Researcher: An arginine stands out in a loop of this target, the EfeO-type cupredoxin-like domain-containing protein from an Actinomycetes bacterium. The binder is an antibody Fv.

The target sequence: MNQPALTRSPGRASALRRSRLGLGVLAVLLSATFAACGESPDTPSAQYPTTSSTQPAPIAATVLITDGQFDPRSIEIAVGGSVTWKNEDVNPHLIVSATPNVIQSPLIGKAGTYTRTFSSPGEYPYYCTLRNTLKGTVTVR

The starting antibody: VH: QVQLVQSGAEVKKPGASVKVSCKASGYNFNYHLMHWVRQAPGQGLEWMGRILPVGNIIKYAPRLQDRVTMTRDTSTSTVYMELSSLRSEDTAVYYCASDGPYIFYWGQGTTVTVSS VL: DVVMTQSPLSLPVTLGQPASISCKSSQSLDDDFDPDGLNWFQQRPGQSPRRLIYQISERSPGVPDRFSGSGSGTDFTLKISRVEAEDVGVYYCLQEGDDRSLFGQGTRLEIK

Modelled complex:
């Protein structure tokens, strides 16, 4: 039973630079509609194409801790690859994996980082012990 | 198995202090929040504060912050709550509770009686 | 200041009938509180509390599926689809936040 947080204020003031006339905005390409490309978004049964990216998993990736969330929330990394968490919140964070016990950071203070190398394939859910609704997942393949 | 074992009951006079301990076992004590919650007789639960043992990160309830002190001893996996300048309305059962890896665990409670 | 208010404070229920308990914040829960950090606890007579629901709607392990939680924003509800004798006790909401957490004042559920 998921309830979207409709009462959150979306207050996005990040667009302070108005009057930017299009430039470099490119690729509004609808290759991404080619992400809709073929797969019409028929939500009920074929709600999401089961075809995932065939790109190789990266050997290094970064997760930002910002605005009280992990960004991206889910990430893939190659076996032997590394993930770096960077805290852009003012509050400290401490991350632990639920199972297996692979991720156990020190406190990650403001502007701090934590890096973990993953040697075994698998799915590693994790969360912040200071705010346990703050969750993410590393998939190692 | 997770256990939170608290120190025994205390009887105190107004103006004194009390220090309650909570010893944790069965999980990684350092990396999970420990809360203190009290319940006066016939009353509801009142959140008093929390501590993350690693890094000693502490938050107190604003109503109590001038009188409550939380500490921990990582070598014995124990947290302490000290409440000073006791009043009769501080008579309550005091609980520690851990936001552990799978279940929210509670200690057995410590009765503190403040009477003249 | 923010308070969490439960209603009703006393809830007599006939065995087998549904029960519903409300928990509301006195004002908007802004960035000081976790919008998904609403929990429900049950305290049976003479026992320490136990958590029934976390993250608004997730049942803790071992909690029967007759318990459900819902809500968003400032308004949250715990429902018991069919009250059983073992459900007698006091129910508390808890709103977690970055600097503090707030309990509701409790709802006493009794079999009438």
């Amino acid at each position: 039973m998921n309830q979207p947080a409709l009462t959150r204020s979306p207050g996005r003031a990040s667009a302070l630079r108005r009057s930017r006339l299009g430039l470099g905005v490119l690729a509004v390409l609808l290759s991404a509609t080619f992400a809709a490309c073929g797969e019409s978004p028929d939500t009920p049964s074929a709600q999401y194409p089961t075809t995932s990216s065939t790109q190789p998993a990266p050997i290094a990736a970064t997760v930002l801790i910002t605005d009280g969330q992990f960004d991206p929330r889910s990430i893939e990394i190659a076996v032997g690859g590394s993930v770096t968490w960077k805290n852009e919140d003012v509050n400290p964070h401490l991350i632990v994996s639920a199972t297996p016990n692979v991720i156990q950071s020190p406190l990650i203070g403001k502007a701090g980082t934590y890096t973990r190398t993953f040697s075994s394939p698998g799915e590693y859910p994790y969360y912040c012990t200071l705010r346990n609704t703050l969750k993410g997942t590393v998939t190692v393949r | 198995q997770v256990q939170l074992v608290q120190s025994g009951a205390e009887v105190k006079k107004p103006g004194a202090s009390v220090k309650v301990s909570c010893k944790a076992s069965g999980y990684n004590f350092n990396y999970h929040l420990m809360h203190w919650v009290r319940q006066a007789p016939g009353q509801g639960l009142e959140w008093m504060g929390r501590i993350l043992p690693v890094g000693n990160i502490i938050k107190y309830a604003p109503r109590l912050q001038d009188r409550v002190t939380m500490t921990r001893d990582t070598s014995t996996s124990t947290v302490y709550m000290e409440l000073s300048s006791l009043r009769s309305e501080d008579t309550a059962v005091y609980y520690c509770a851990s936001d552990g890896p799978y279940i929210f665990y509670w200690g057995q409670g410590t009765t503190v009686t403040v009477s003249s | 200041d923010v308070v969490m208010t439960q209603s009703p404070l006393s809830l007599p229920v006939t065995l087998g009938q549904p029960a519903s308990i409300s928990c509301k914040s006195s004002q908007s829960l802004d960035d000081d509180f976790d919008p998904d950090g609403l929990n429900w606890f049950q305290q049976r007579p003479g026992q320490s509390p136990r958590r029934l629901i976390y993250q608004i709607s997730e049942r803790s392990p071992g909690v029967p599926d007759r318990f459900s939680g819902s809500g968003s924003g400032t308004d949250f509800t715990l429902k018991i689809s069919r009250v059983e004798a073992e459900d007698v006790g006091v129910y508390y909401c808890l709103q977690e936040g970055d600097d503090r957490s707030l309990f509701g004042q409790g709802t006493r559920l009794e079999i009438k």

How does it meet that arginine?

Modeller: L:Asp34 forms a salt bridge with Arg131. H: and L: mark the heavy and light chains, each numbered sequentially; unprefixed residues are the target's. Every structure and effect on binding here comes from a model, with no assay behind it.

Researcher: What does L:p.Arg100Tyr do, in CDR-L3?

Modeller: The arginine has no stable contact with the target. Predicted affinity is about the same. Tyrosine finds no partner either, so the starting design remains the current lead.

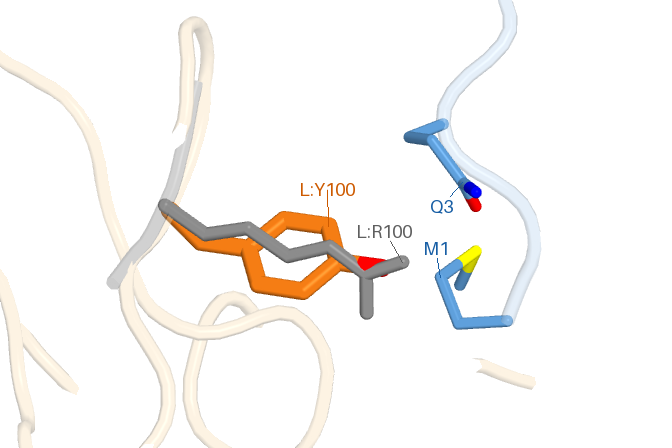
L:p.Arg100Tyr with target Met1 and Gln3, showing the old side chain in gray, the new in orange and target residues in blue. Dashes in these pictures mark polar contacts in a single prediction; the text counts only contacts that most of the models share.

Researcher: And H:p.Gly55Met, in CDR-H2?

Modeller: The glycine grazes Leu107. With methionine, predicted affinity is lower, so the substitution is dropped. It lies against Leu94 and Leu107, and contacts with Val96 and Tyr127 appear elsewhere, but H:Tyr31 loses its backbone hydrogen bond to Thr129. The added bulk may push the antibody off that bond.

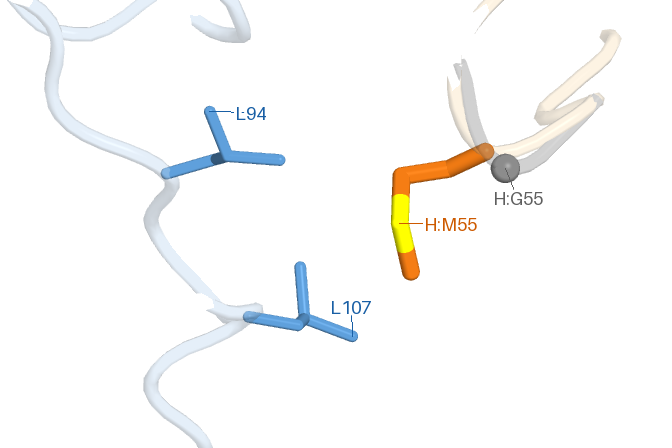
H:p.Gly55Met with target Leu94 and Leu107.

Researcher: What about H:p.Asn28Leu, in CDR-H1?

Modeller: The asparagine hydrogen-bonds to Gln104. Predicted affinity hardly moves, and the current lead stands. Leucine only brushes Gln104, while H:Pro101 settles against Tyr127. The hydrogen bond seems dispensable, or its loss is offset.

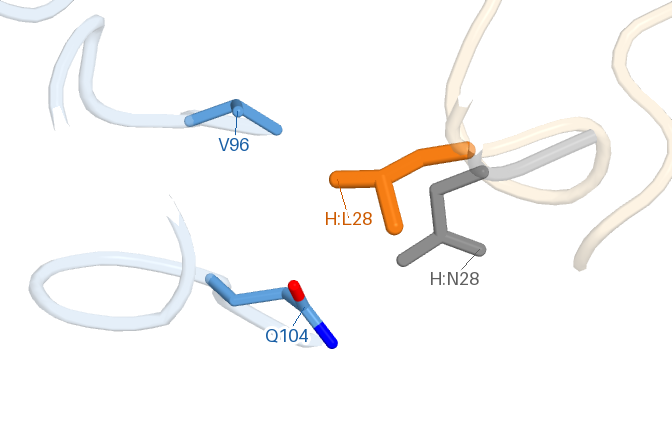
H:p.Asn28Leu with target Val96 and Gln104.

Researcher: How does H:p.Pro101Met fare, in CDR-H3?

Modeller: The proline makes only glancing contact with Tyr127. Predicted affinity is higher, and this variant becomes the current lead. Methionine packs against Tyr127 and Lys135. A long, flexible nonpolar side chain plausibly suits the aromatic ring and the lysine's hydrocarbon stem, though the antibody also takes a different pose, which may contribute.

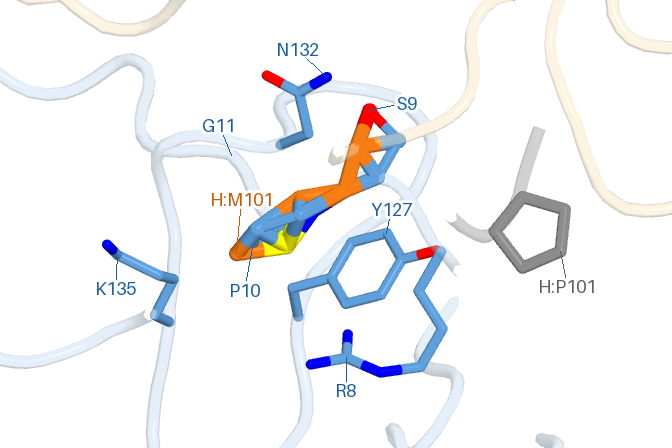
H:p.Pro101Met with target residues including Tyr127, Asn132 and Lys135.

Researcher: What happens with H:p.Asp99Pro, in the same loop?

Modeller: The aspartate hydrogen-bonds to Asn132. There is no real change in predicted affinity, so aspartate stays. In a different pose, proline rests on Asn132 and its backbone hydrogen-bonds to Tyr127, perhaps an even trade.

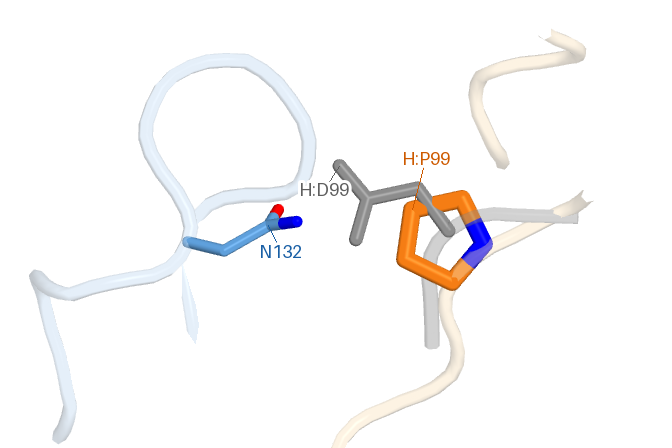
H:p.Asp99Pro with target Asn132.

Researcher: And L:p.Asp36Glu, in CDR-L1?

Modeller: The aspartate sits against Thr133. Predicted affinity is similar, and the current lead is unchanged. Glutamate keeps both the contact and the charge, so the extra length appears tolerated.

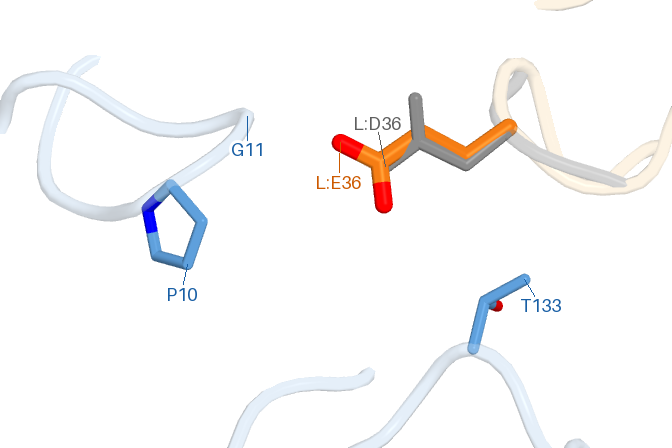
L:p.Asp36Glu with target Pro10, Gly11 and Thr133.

Researcher: What about L:p.Asp36Tyr?

Modeller: Replacing that same aspartate beside Thr133, tyrosine gives lower predicted affinity and is set aside. It still packs there, so the contacts don't explain the drop. An acid may better suit a patch bearing Arg131 and Lys135, or the ring may be too bulky.

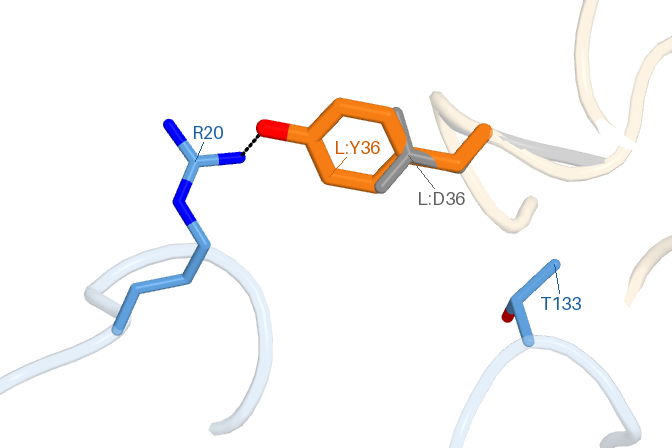
L:p.Asp36Tyr with target Arg20 and Thr133.

Researcher: What comes of H:p.Tyr31Asn + L:p.Gly37Asn, in CDR-H1 and CDR-L1?

Modeller: The tyrosine packs against Leu94 and Gln104, with a backbone hydrogen bond to Thr129; the glycine skims Thr133. Predicted affinity is higher, making this the current lead. H:Asn31 keeps the Leu94 contact and the backbone bond but leaves Gln104. L:Asn37 takes over from L:Asp36 against Thr133 and hydrogen-bonds to Asn132, as L:Gln55 now does. Amides both donate and accept hydrogen bonds, which may suit this polar loop, but neither substitution can be credited alone.

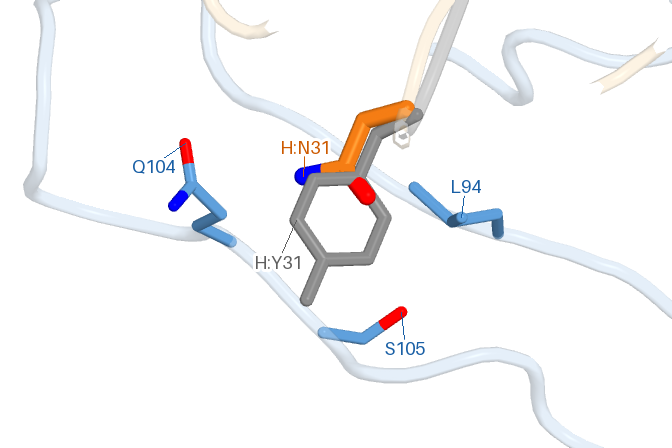
H:p.Tyr31Asn with target Leu94, Gln104 and Ser105.

Researcher: And L:p.Asp31Gly, in CDR-L1?

Modeller: This aspartate has no lasting target contact. Predicted affinity stays level, and the substitution is not kept. Glycine makes no contact either, suggesting this charge matters little.

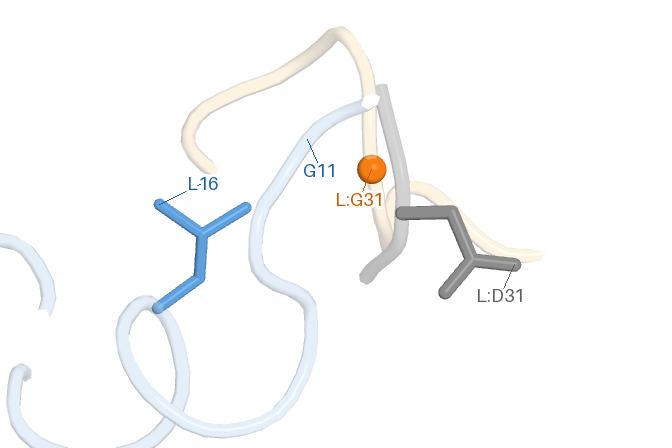
L:p.Asp31Gly with target Gly11 and Leu16.

Researcher: How about H:p.His32Tyr + H:p.Val54Ala, in CDR-H1 and CDR-H2?

Modeller: The histidine lightly touches Val96, Tyr127 and Thr129, and the valine grazes Leu94 and Leu107. The pair yields higher predicted affinity and becomes the current lead. Tyrosine packs against Val96 and Thr129, alanine still just skims the leucines, and H:Met101 slips off Lys135. The larger ring may fill the space better, or alanine may ease crowding; their effects aren't separated.

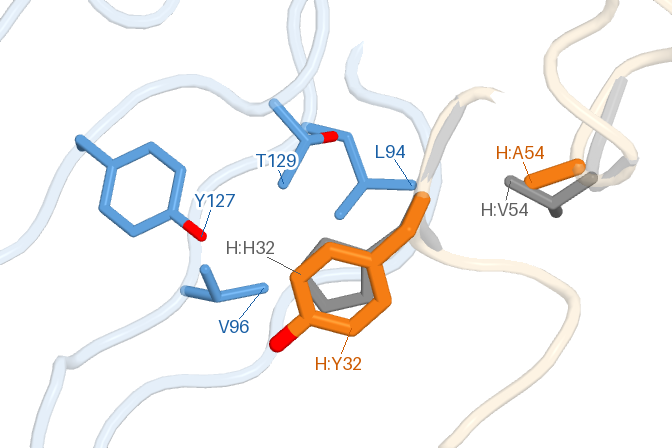
H:p.His32Tyr + H:p.Val54Ala with target Leu94, Val96, Tyr127 and Thr129.

Researcher: What of H:p.Asn31Tyr + H:p.Met101Pro, restoring both starting residues?

Modeller: The asparagine contacts Leu94 and holds the backbone bond to Thr129, while the methionine lies against Tyr127 and Asn132. Predicted affinity is much the same, so the current lead holds. Tyrosine keeps those position 31 contacts and regains Gln104. Proline and H:Tyr102 pack against the target's Pro100, H:Leu52 reaches Leu94, and H:Asp99 hydrogen-bonds to Asn132. These contacts may compensate, so methionine's earlier advantage seems to depend on its surroundings.

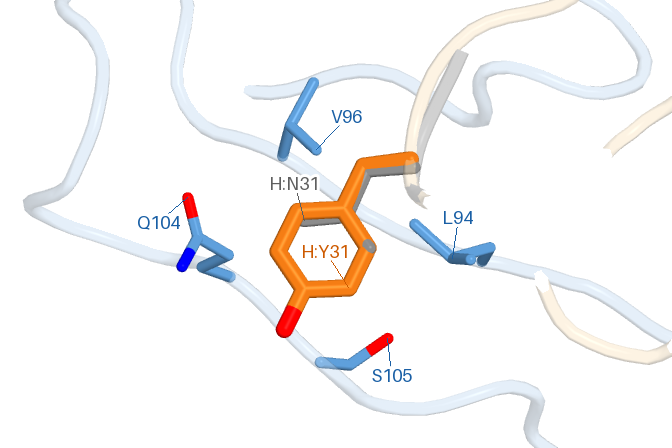
H:p.Asn31Tyr with target Leu94, Val96, Gln104 and Ser105.

Researcher: And H:p.Tyr105Gly + L:p.Asp98Gly, in CDR-H3 and CDR-L3?

Modeller: The tyrosine rests on Gln3, and the aspartate forms a salt bridge with Arg131. Predicted affinity shows little change, and neither substitution is kept. The glycines make no stable target contact. L:Asn37 and L:Gln55 lose hydrogen bonds to Asn132, while H:Asp99 gains one. That exchange may cushion the losses, and L:Asp34 may be partner enough for Arg131.

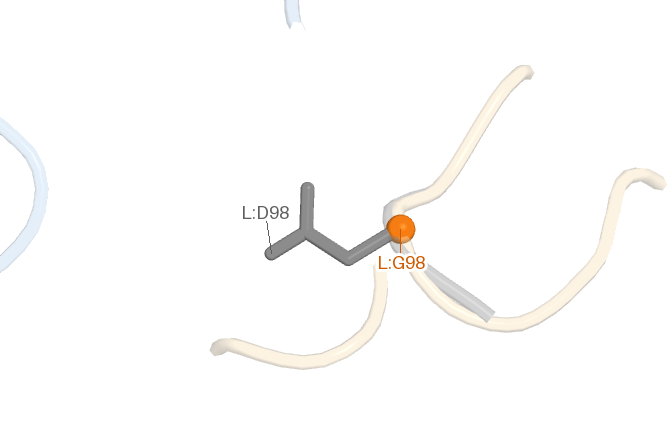
L:p.Asp98Gly, with no target residue close enough to be drawn.

Researcher: What does L:p.Pro61Val do, in CDR-L2?

Modeller: The proline has no consistent target contact. Valine leaves predicted affinity about where it is and isn't carried forward. It has no partner either. H:Met101 gains a backbone hydrogen bond to Tyr127 and packing against Lys135, apparently to little effect.

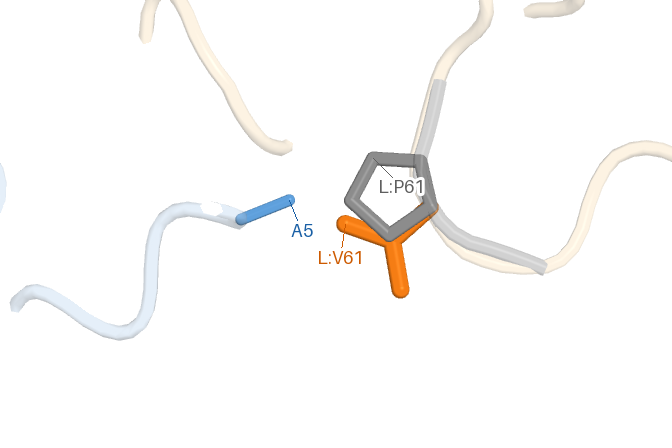
L:p.Pro61Val with target Ala5.

Researcher: And H:p.Met101Pro + H:p.Tyr102Phe, both in CDR-H3?

Modeller: The methionine packs against Tyr127 and Asn132, and the tyrosine brushes Ala98 and Tyr127. Predicted affinity is roughly unchanged, and the current lead stays. Neither new residue holds a target contact, again suggesting that the rest of the interface can now manage without methionine.

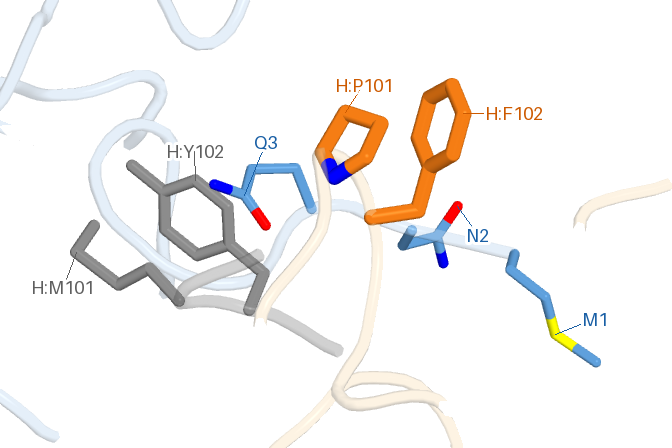
H:p.Met101Pro + H:p.Tyr102Phe with target Met1, Asn2 and Gln3.

Researcher: Which design is best overall?

Modeller: The one carrying H:p.Tyr31Asn + H:p.His32Tyr + H:p.Val54Ala + H:p.Pro101Met + L:p.Gly37Asn. Its predicted affinity is far higher than the starting design's, and its interface is modelled with confidence.

Its sequence: VH: QVQLVQSGAEVKKPGASVKVSCKASGYNFNNYLMHWVRQAPGQGLEWMGRILPAGNIIKYAPRLQDRVTMTRDTSTSTVYMELSSLRSEDTAVYYCASDGMYIFYWGQGTTVTVSS VL: DVVMTQSPLSLPVTLGQPASISCKSSQSLDDDFDPDNLNWFQQRPGQSPRRLIYQISERSPGVPDRFSGSGSGTDFTLKISRVEAEDVGVYYCLQEGDDRSLFGQGTRLEIK

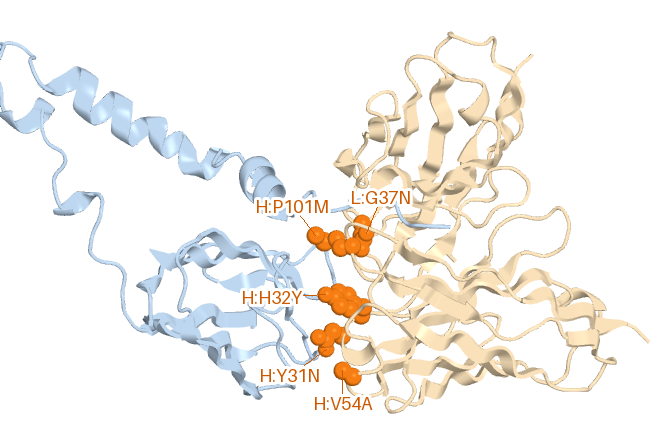
The whole final complex, with the target pale blue, the binder pale orange and side chains that differ from the start as orange spheres.

Researcher: What does this target want from a binder?

Modeller: The predictions favor nonpolar and aromatic packing from the heavy chain: H:Leu33 and H:Leu52 on Leu130, H:Ile57 on Pro92 and Leu107, and H:Tyr32 on Val96 and Thr129. Backbone hydrogen bonds join H:Asn31 to Thr129 and H:Gly100 to Tyr127. Methionine at H:101 suits Tyr127, though it looks replaceable once the other substitutions are present.

From the light chain they favor acids and amides: L:Asp34 at Arg131 and Thr133, L:Asn37 at Asn132 and Thr133, and L:Gln55 at Asn132 and Lys135. Several of these positions, including L:34, L:55 and H:33, are never varied, so their roles rest on modelled contacts alone.

The predictions argue against a bulky residue such as methionine at H:55, and against tyrosine in place of the acid at L:36. Extra contacts alone don't ensure higher predicted affinity, and substitutions at positions with no target contact offer little.